The target is YigI, a medium/long-chain acyl-CoA thioesterase from Pseudomonadota. The site spans a stretch of β-sheet, its neighbouring loops and the N-terminal helix.

Target sequence: MTPEETNTLLMKRPFFRFLGFTIVNIEEGHVAAQMPFSESYIGNPVMNYYHGGIIASVMEAVASVAVWQDLRNRSPKPINLTVDYLRPAIAEPLNVRATVLRKGRRMASVEAVSWQAEPEISVAKGLFHFLLA

Starting nanobody (VHH): EVQLVESGGGVVQPGRSLRLSCAASGFTFSNSLMHWVRQAPGKGLEWIGNIYPNGSTYYNPSLKSLVTISRDDSTNTLYLQMNSLRAEDTAIYYCARNGLPTGLKILDPGFSWGKGTLVTVSS

Backbone model:
């Protein structure tokens, strides 16, 4: 499935429309996306930084796409996630890359990283575990 | 087949404006992240900016005041408006489908390029 076909199906779901990210690459075990900035993502209005919950939410969403068998069906259910917030995210787009670490019949583990200017300088890193439908 | 065809290049005098076009086919243009990049003679690729499906635009900070990116989803066309052109803006200009900008580069796996259109800024 192409990135564009995936984006079409994701935009049918209200929470993905709110996050507004665009899938830009899909390969076996890897998904990459970029989320444009929105004023609604700000958690610290003085510093103009993203809310951490938004960062975790887009990372989980992109990670779920990496293990989502059929986007017309129920999404993979999160079981557990851990997110390390390494740097504040400024009012600019956020890049996300997800890498499948392990995928079984019932469960999957996915690593995701987010960044803005430099891919080597992560804003956040996370490990996400999903129950597969 | 994904195809991207740039046009509108040519020779232009310093201080003038120029609008480039990119005709897209073979994919759902309205759902793609689109970029403009350029390559000056003897230099590496320089990211100019991008435009999202929702119309949001982001630009290379060094070019932000000189360029405007727009899209027309009804004609599957991406545009680059350039103003106050200088000799250093001489380059081949490419449009690109998808990819992730980082610093002044685009990380690829999976994005597609056009053949480019040459802009020469010369008195």
């Amino acid at each position: 499935m192409t990135p564009e076909e995936t984006n079409t199906l994701l935009m049918k779901r209200p929470f993905f429309r709110f996050l507004g990210f665009t899938i830009v690459n899909i390969e076996e075990g890897h998904v990459a996306a970029q989320m444009p900035f929105s004023e609604s993502y700000i958690g610290n209005p003085v510093m103009n930084y993203y809310h951490g919950g938004i960062i975790a939410s887009v990372m989980e969403a992109v990670a779920s796409v990496a293990v989502w068998q059929d986007l017309r069906n129920r999404s993979p259910k999160p079981i557990n996630l851990t997110v390390d917030y390494l740097r504040p995210a400024i009012a600019e787009p956020l890049n996300v890359r997800a890498t499948v670490l392990r995928k079984g019949r019932r469960m999957a583990s996915v690593e995701a990283v987010s960044w803005q200017a430099e891919p080597e300088i992560s804003v956040a890193k996370g490990l996400f575990h999903f129950l597969l439908a | 087949e994904v195809q991207l065809v740039e046009s509108g290049g040519g020779v232009v005098q310093p201080g003038r404006s120029l609008r480039l076009s990119c005709a897209a086919s073979g994919f759902t243009f309205s759902n793609s992240l689109m970029h403009w990049v350029r390559q000056a003679p003897g230099k590496g690729l320089e990211w100019i900016g991008n435009i999202y499906p929702n119309g949001s635009t982001y630009y290379n900070p060094s070019l932000k005041s000189l360029v405007t990116i727009s899209r027309d989803d009804s004609t599957n066309t991406l545009y680059l408006q350039m103003n106050s052109l200088r000799a250093e803006d001489t380059a081949i200009y490419y449009c690109a489908r998808n990819g992730l900008p980082t610093g002044l580069k685009i990380l690829d796996p999976g994005f597609s390029w056009g053949k480019g259109t040459l802009v020469t800024v010369s008195s």

Numbering is sequential along each chain, with no antibody scheme applied. All structures and binding changes here are computed, not measured. Each variant is built on the incumbent, the best design so far, and compared with it.

## Variant 1: L100I

L100I flags a possible gain in predicted affinity. In CDR3, isoleucine keeps leucine's hydrophobic contacts with target V24 and W115 and also reaches target Q34. Binder P101 eases away from that glutamine, while binder T28 meets target E4. This variant becomes the incumbent.

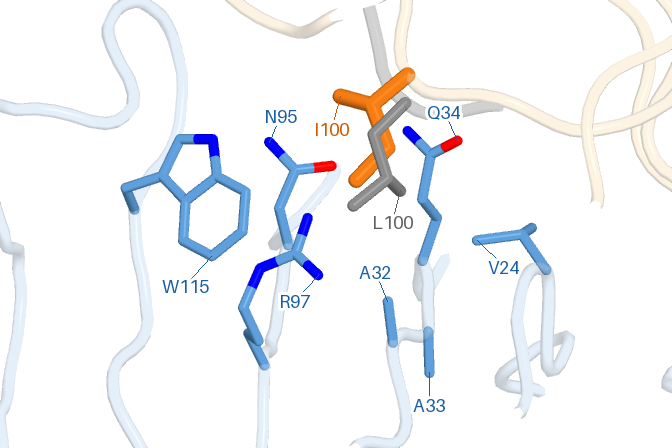
L100I beside target V24, Q34 and W115, with the old side chain gray, the new one orange and target residues blue. The close-ups each come from a single predicted structure, whose polar contacts are dashed; the description keeps to bonds found in a majority of the models.

## Variant 2: P53Q+N98M

P53Q+N98M makes for a far worse predicted binder. In the incumbent, P53 in CDR2 rests against target T22, and N98 in CDR3 hydrogen-bonds to target E4 and touches V24. The variant cannot be placed reliably, so the two effects cannot be separated. The incumbent stays.

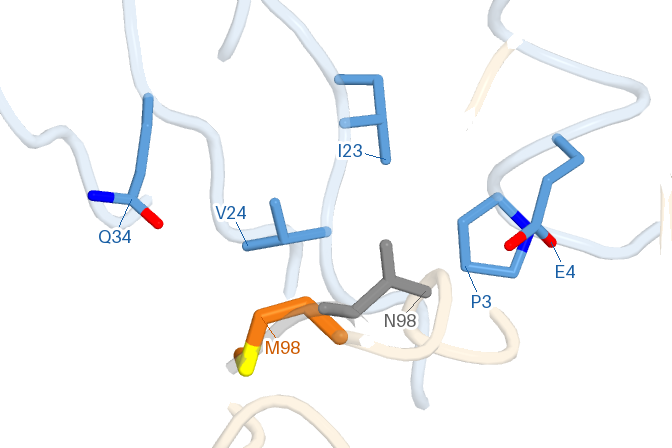
N98M, laid onto the earlier design's pose, near target E4, I23 and V24.

## Variant 3: G110F

With G110F, the complex is expected to form much less readily. G110 in CDR3 only grazes target V24 and N25, and no dependable pose emerges for phenylalanine. The loop may lack room for a ring, or need glycine's backbone freedom. Glycine is kept.

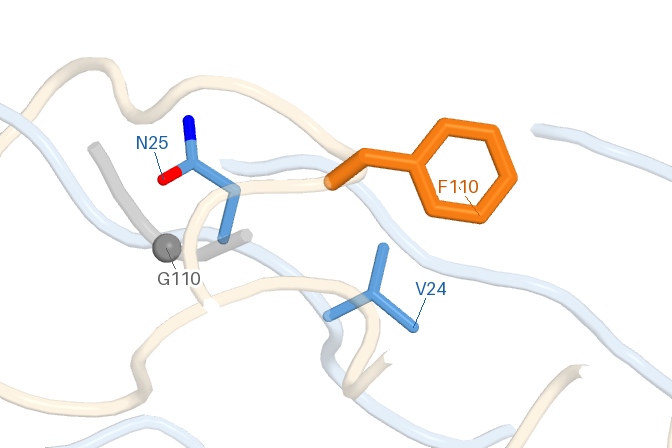
G110F, laid onto the earlier design's pose, beside target V24 and N25.

## Variant 4: I100L+P101L

I100L+P101L is predicted to be highly beneficial for binding. The restored L100 keeps target V24 and W115, trading Q34 for A32, A33 and N95. Where proline only brushed target Q34, the L101 backbone hydrogen-bonds to target Q34 and N95. In CDR2, S56 gains target P36, while Y58 gains target E92 and gives up P36 and a hydrogen bond to the F37 backbone.

This new incumbent differs from the start only by P101L, which earns the credit. Removing proline frees a backbone NH and relaxes the loop, plausibly allowing the new bonds.

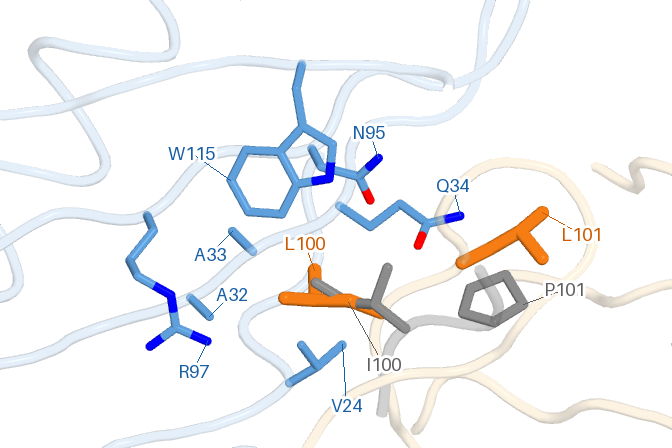
I100L+P101L among target V24, A32, A33, Q34, N95 and W115.

## Variant 5: S32A

After S32A, modelled binding deteriorates sharply. Alanine in CDR1 still touches target E4 but lacks the hydroxyl that hydrogen-bonded to it. Binder T28, N31 and T102 also lose packing against target E4, T8 and A117, respectively. The small polar side chain may help seat CDR1 on the helix. Serine stays.

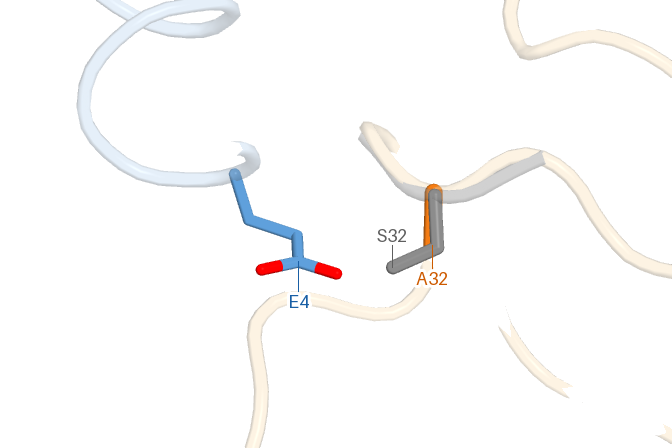
S32A next to target E4.

## Variant 6: N98V

N98V flags a large loss in predicted affinity. Valine's side chain cannot reproduce asparagine's hydrogen bond to target E4. That is a likely cause, though there is no trustworthy pose to check it against. The incumbent holds.

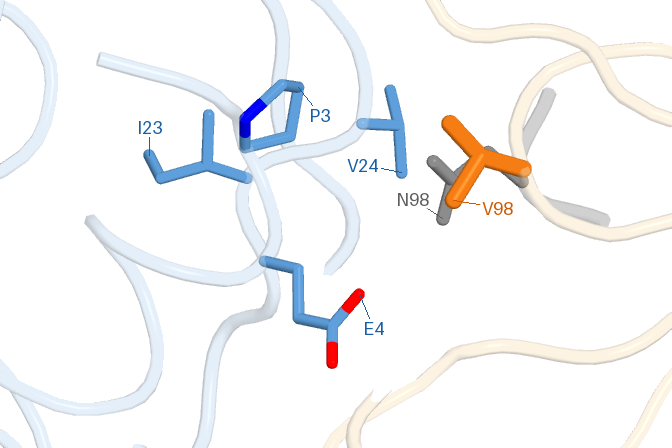
N98V near target P3, E4, I23 and V24.

## Variant 7: R97K+L100W

R97K+L100W makes for a much poorer binder in the prediction, with no settled pose. In the incumbent, binder R97 forms a salt bridge with target E4, and binder L100 nestles among target V24, A32, A33, N95 and W115. Lysine keeps the charge with less reach, and tryptophan adds considerable bulk. Either could be responsible, and neither is kept.

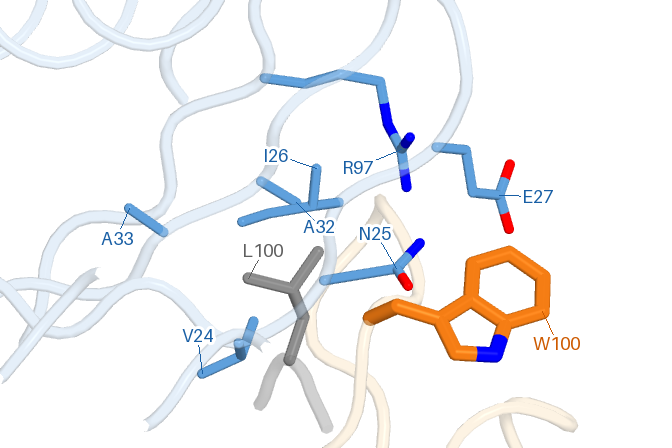
L100W, laid onto the earlier design's pose, near target V24, N25, A32 and A33.

## Variant 8: N98M

With N98M alone, the complex is predicted to form far less readily. Methionine lies against target E4, T22 and V24, but the hydrogen bond to E4 is gone. Binder T28, N31 and S32 also lose packing against that glutamate. Together with N98V, this suggests that hydrophobic contact cannot substitute for the polar bond. Asparagine stays.

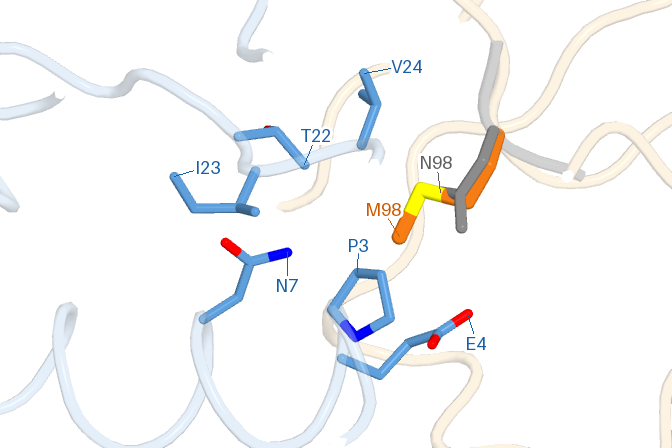
N98M among target E4, N7, T22 and V24.

## Variant 9: T28H+Y52Q

T28H+Y52Q is predicted to be strongly detrimental. H28 in CDR1 still touches target E4. Q52 in CDR2 keeps the hydrogen bond to target Q34 and contact with P36, but loses the ring's packing against Q34 and M35. The pose shifts, and among the other losses is binder L101's backbone bond to target Q34. Neither replacement is isolated, and both are dropped.

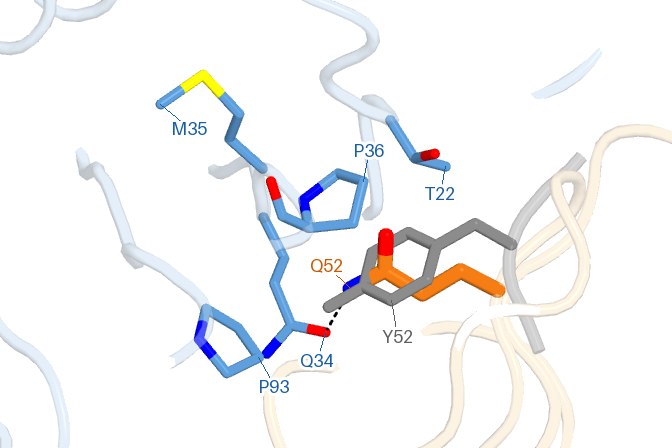
Y52Q beside target T22, Q34, M35 and P36.

## Variant 10: G110E

After G110E, computed binding falls steeply. Glycine sits at the edge of target N25, and the variant yields no credible pose. An aromatic and a charged side chain now fare alike, pointing to a need for little bulk or a flexible backbone. The incumbent is unchanged.

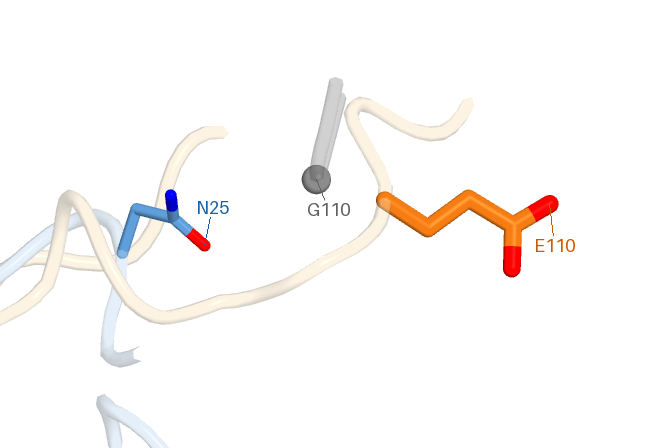
G110E, laid onto the earlier design's pose, next to target N25.

## Variant 11: L33I

L33I flags a major drop in expected affinity. L33 in CDR1 lies across target V24 and Q34, whereas the isoleucine variant has no reliable placement. Both residues are hydrophobic and equal in size, so branching closer to the backbone probably spoils the fit. Leucine is retained.

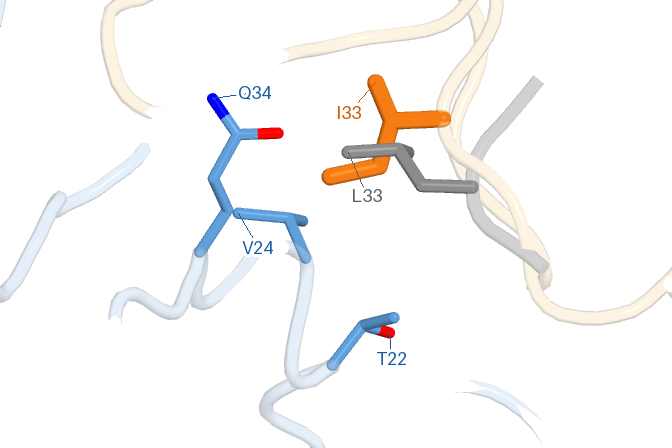
L33I near target T22, V24 and Q34.

## Variant 12: N31G

N31G makes for a better predicted binder. Glycine in CDR1 keeps the backbone hydrogen bond to target N7, but gives up packing against target E4 and T8 and a hydrogen bond to T8. Binder S32 also loosens from target E4. In exchange, binder N50 hydrogen-bonds to target Q34, and binder P53 meets target M11. A more flexible CDR1 may let CDR2 settle closer. This becomes the incumbent.

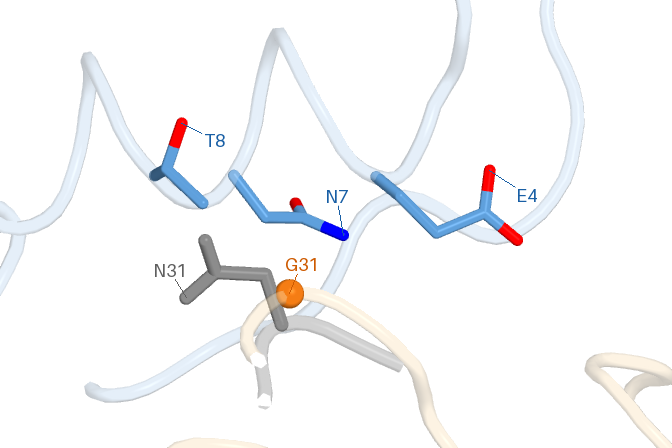
N31G beside target E4, N7 and T8.

## Variant 13: R97Y+P109S

With R97Y+P109S, the modelled complex forms much less readily, and its pose is uncertain. Tyrosine cannot make binder R97's salt bridge to target E4. Binder P109 only skims target N25 but may shape CDR3. The loss could come from either replacement, and the incumbent stands.

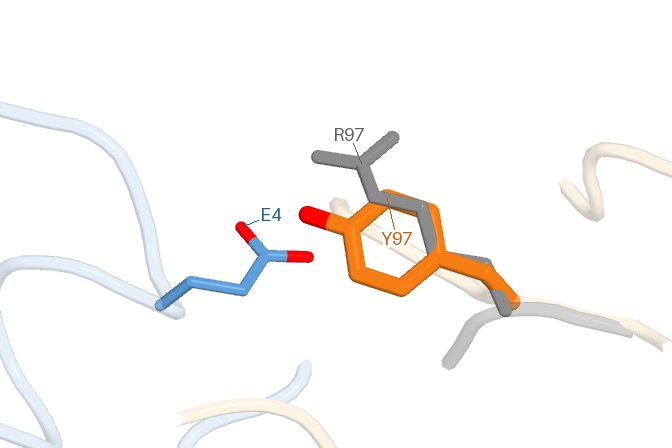
Binder R97Y, laid onto the earlier design's pose, near target E4.

## Variant 14: S32Q+R97N

S32Q+R97N is predicted to harm binding greatly. Q32 makes fuller contact with target E4, but the salt bridge disappears and N97 finds no lasting partner on the target. Binder N98 loses its hydrogen bond to target E4, and binder L100 loses target A32. Every variant lacking the arginine fares poorly, though each carries a second replacement. The pair is discarded.

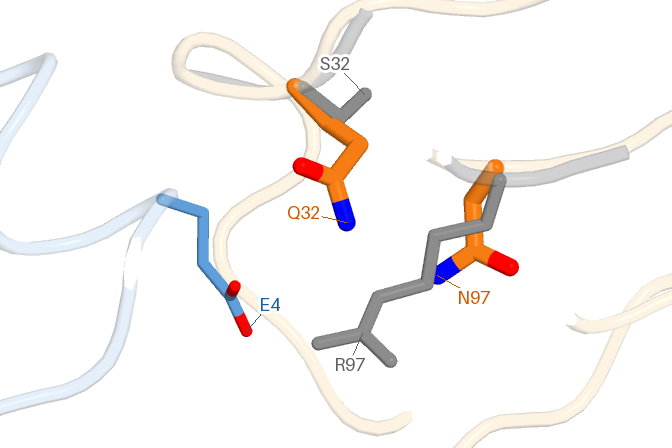
S32Q+R97N around target E4.

## Variant 15: Y52H+D108P

After Y52H+D108P, predicted binding improves. Histidine keeps a ring against target Q34 and P36, loses M35, and hydrogen-bonds to T22 instead of Q34. Binder T28 leaves target E4. Position 108 in CDR3 has no consistent target contact before or after, so any effect of proline is presumably through loop shape. The credit cannot be divided, and both replacements are kept.

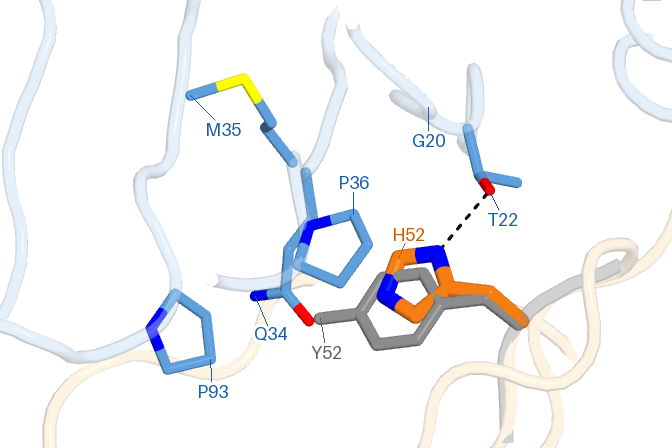
Y52H among target T22, Q34, M35 and P36.

## Final design

The best design carries N31G+Y52H+P101L+D108P. It is predicted to bind far better than the start, with a confidently modelled interface.

Final sequence: EVQLVESGGGVVQPGRSLRLSCAASGFTFSGSLMHWVRQAPGKGLEWIGNIHPNGSTYYNPSLKSLVTISRDDSTNTLYLQMNSLRAEDTAIYYCARNGLLTGLKILPPGFSWGKGTLVTVSS

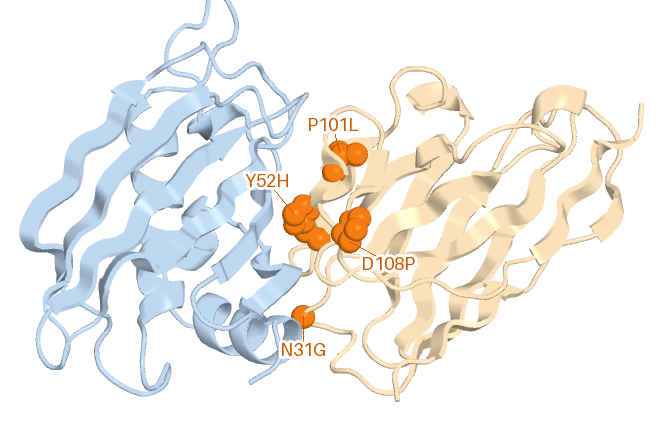
The whole final complex, with the target pale blue, the binder pale orange and side chains that differ from the start as orange spheres.

## What YigI wants from a binder

At the helix, the predictions favor polar partners for target E4: a salt bridge from binder R97, a hydrogen bond from N98, and serine at 32. Binder position 31 reaches target N7 through its backbone, and glycine suffices.

On the sheet, they favor leucine at binder 33 over target V24 and Q34, and a medium aliphatic side chain at binder 100 against target V24 and W115. Binder 101 does much better as leucine than proline, apparently because its backbone can then bond to target Q34 and N95. A hydrogen-bonding ring seems to suit binder 52, though that evidence comes from paired replacements.

The predictions disfavor hydrophobic replacements at binder 98, alanine at 32, isoleucine at 33, large side chains at 110 and, less certainly, any loss of the arginine at 97.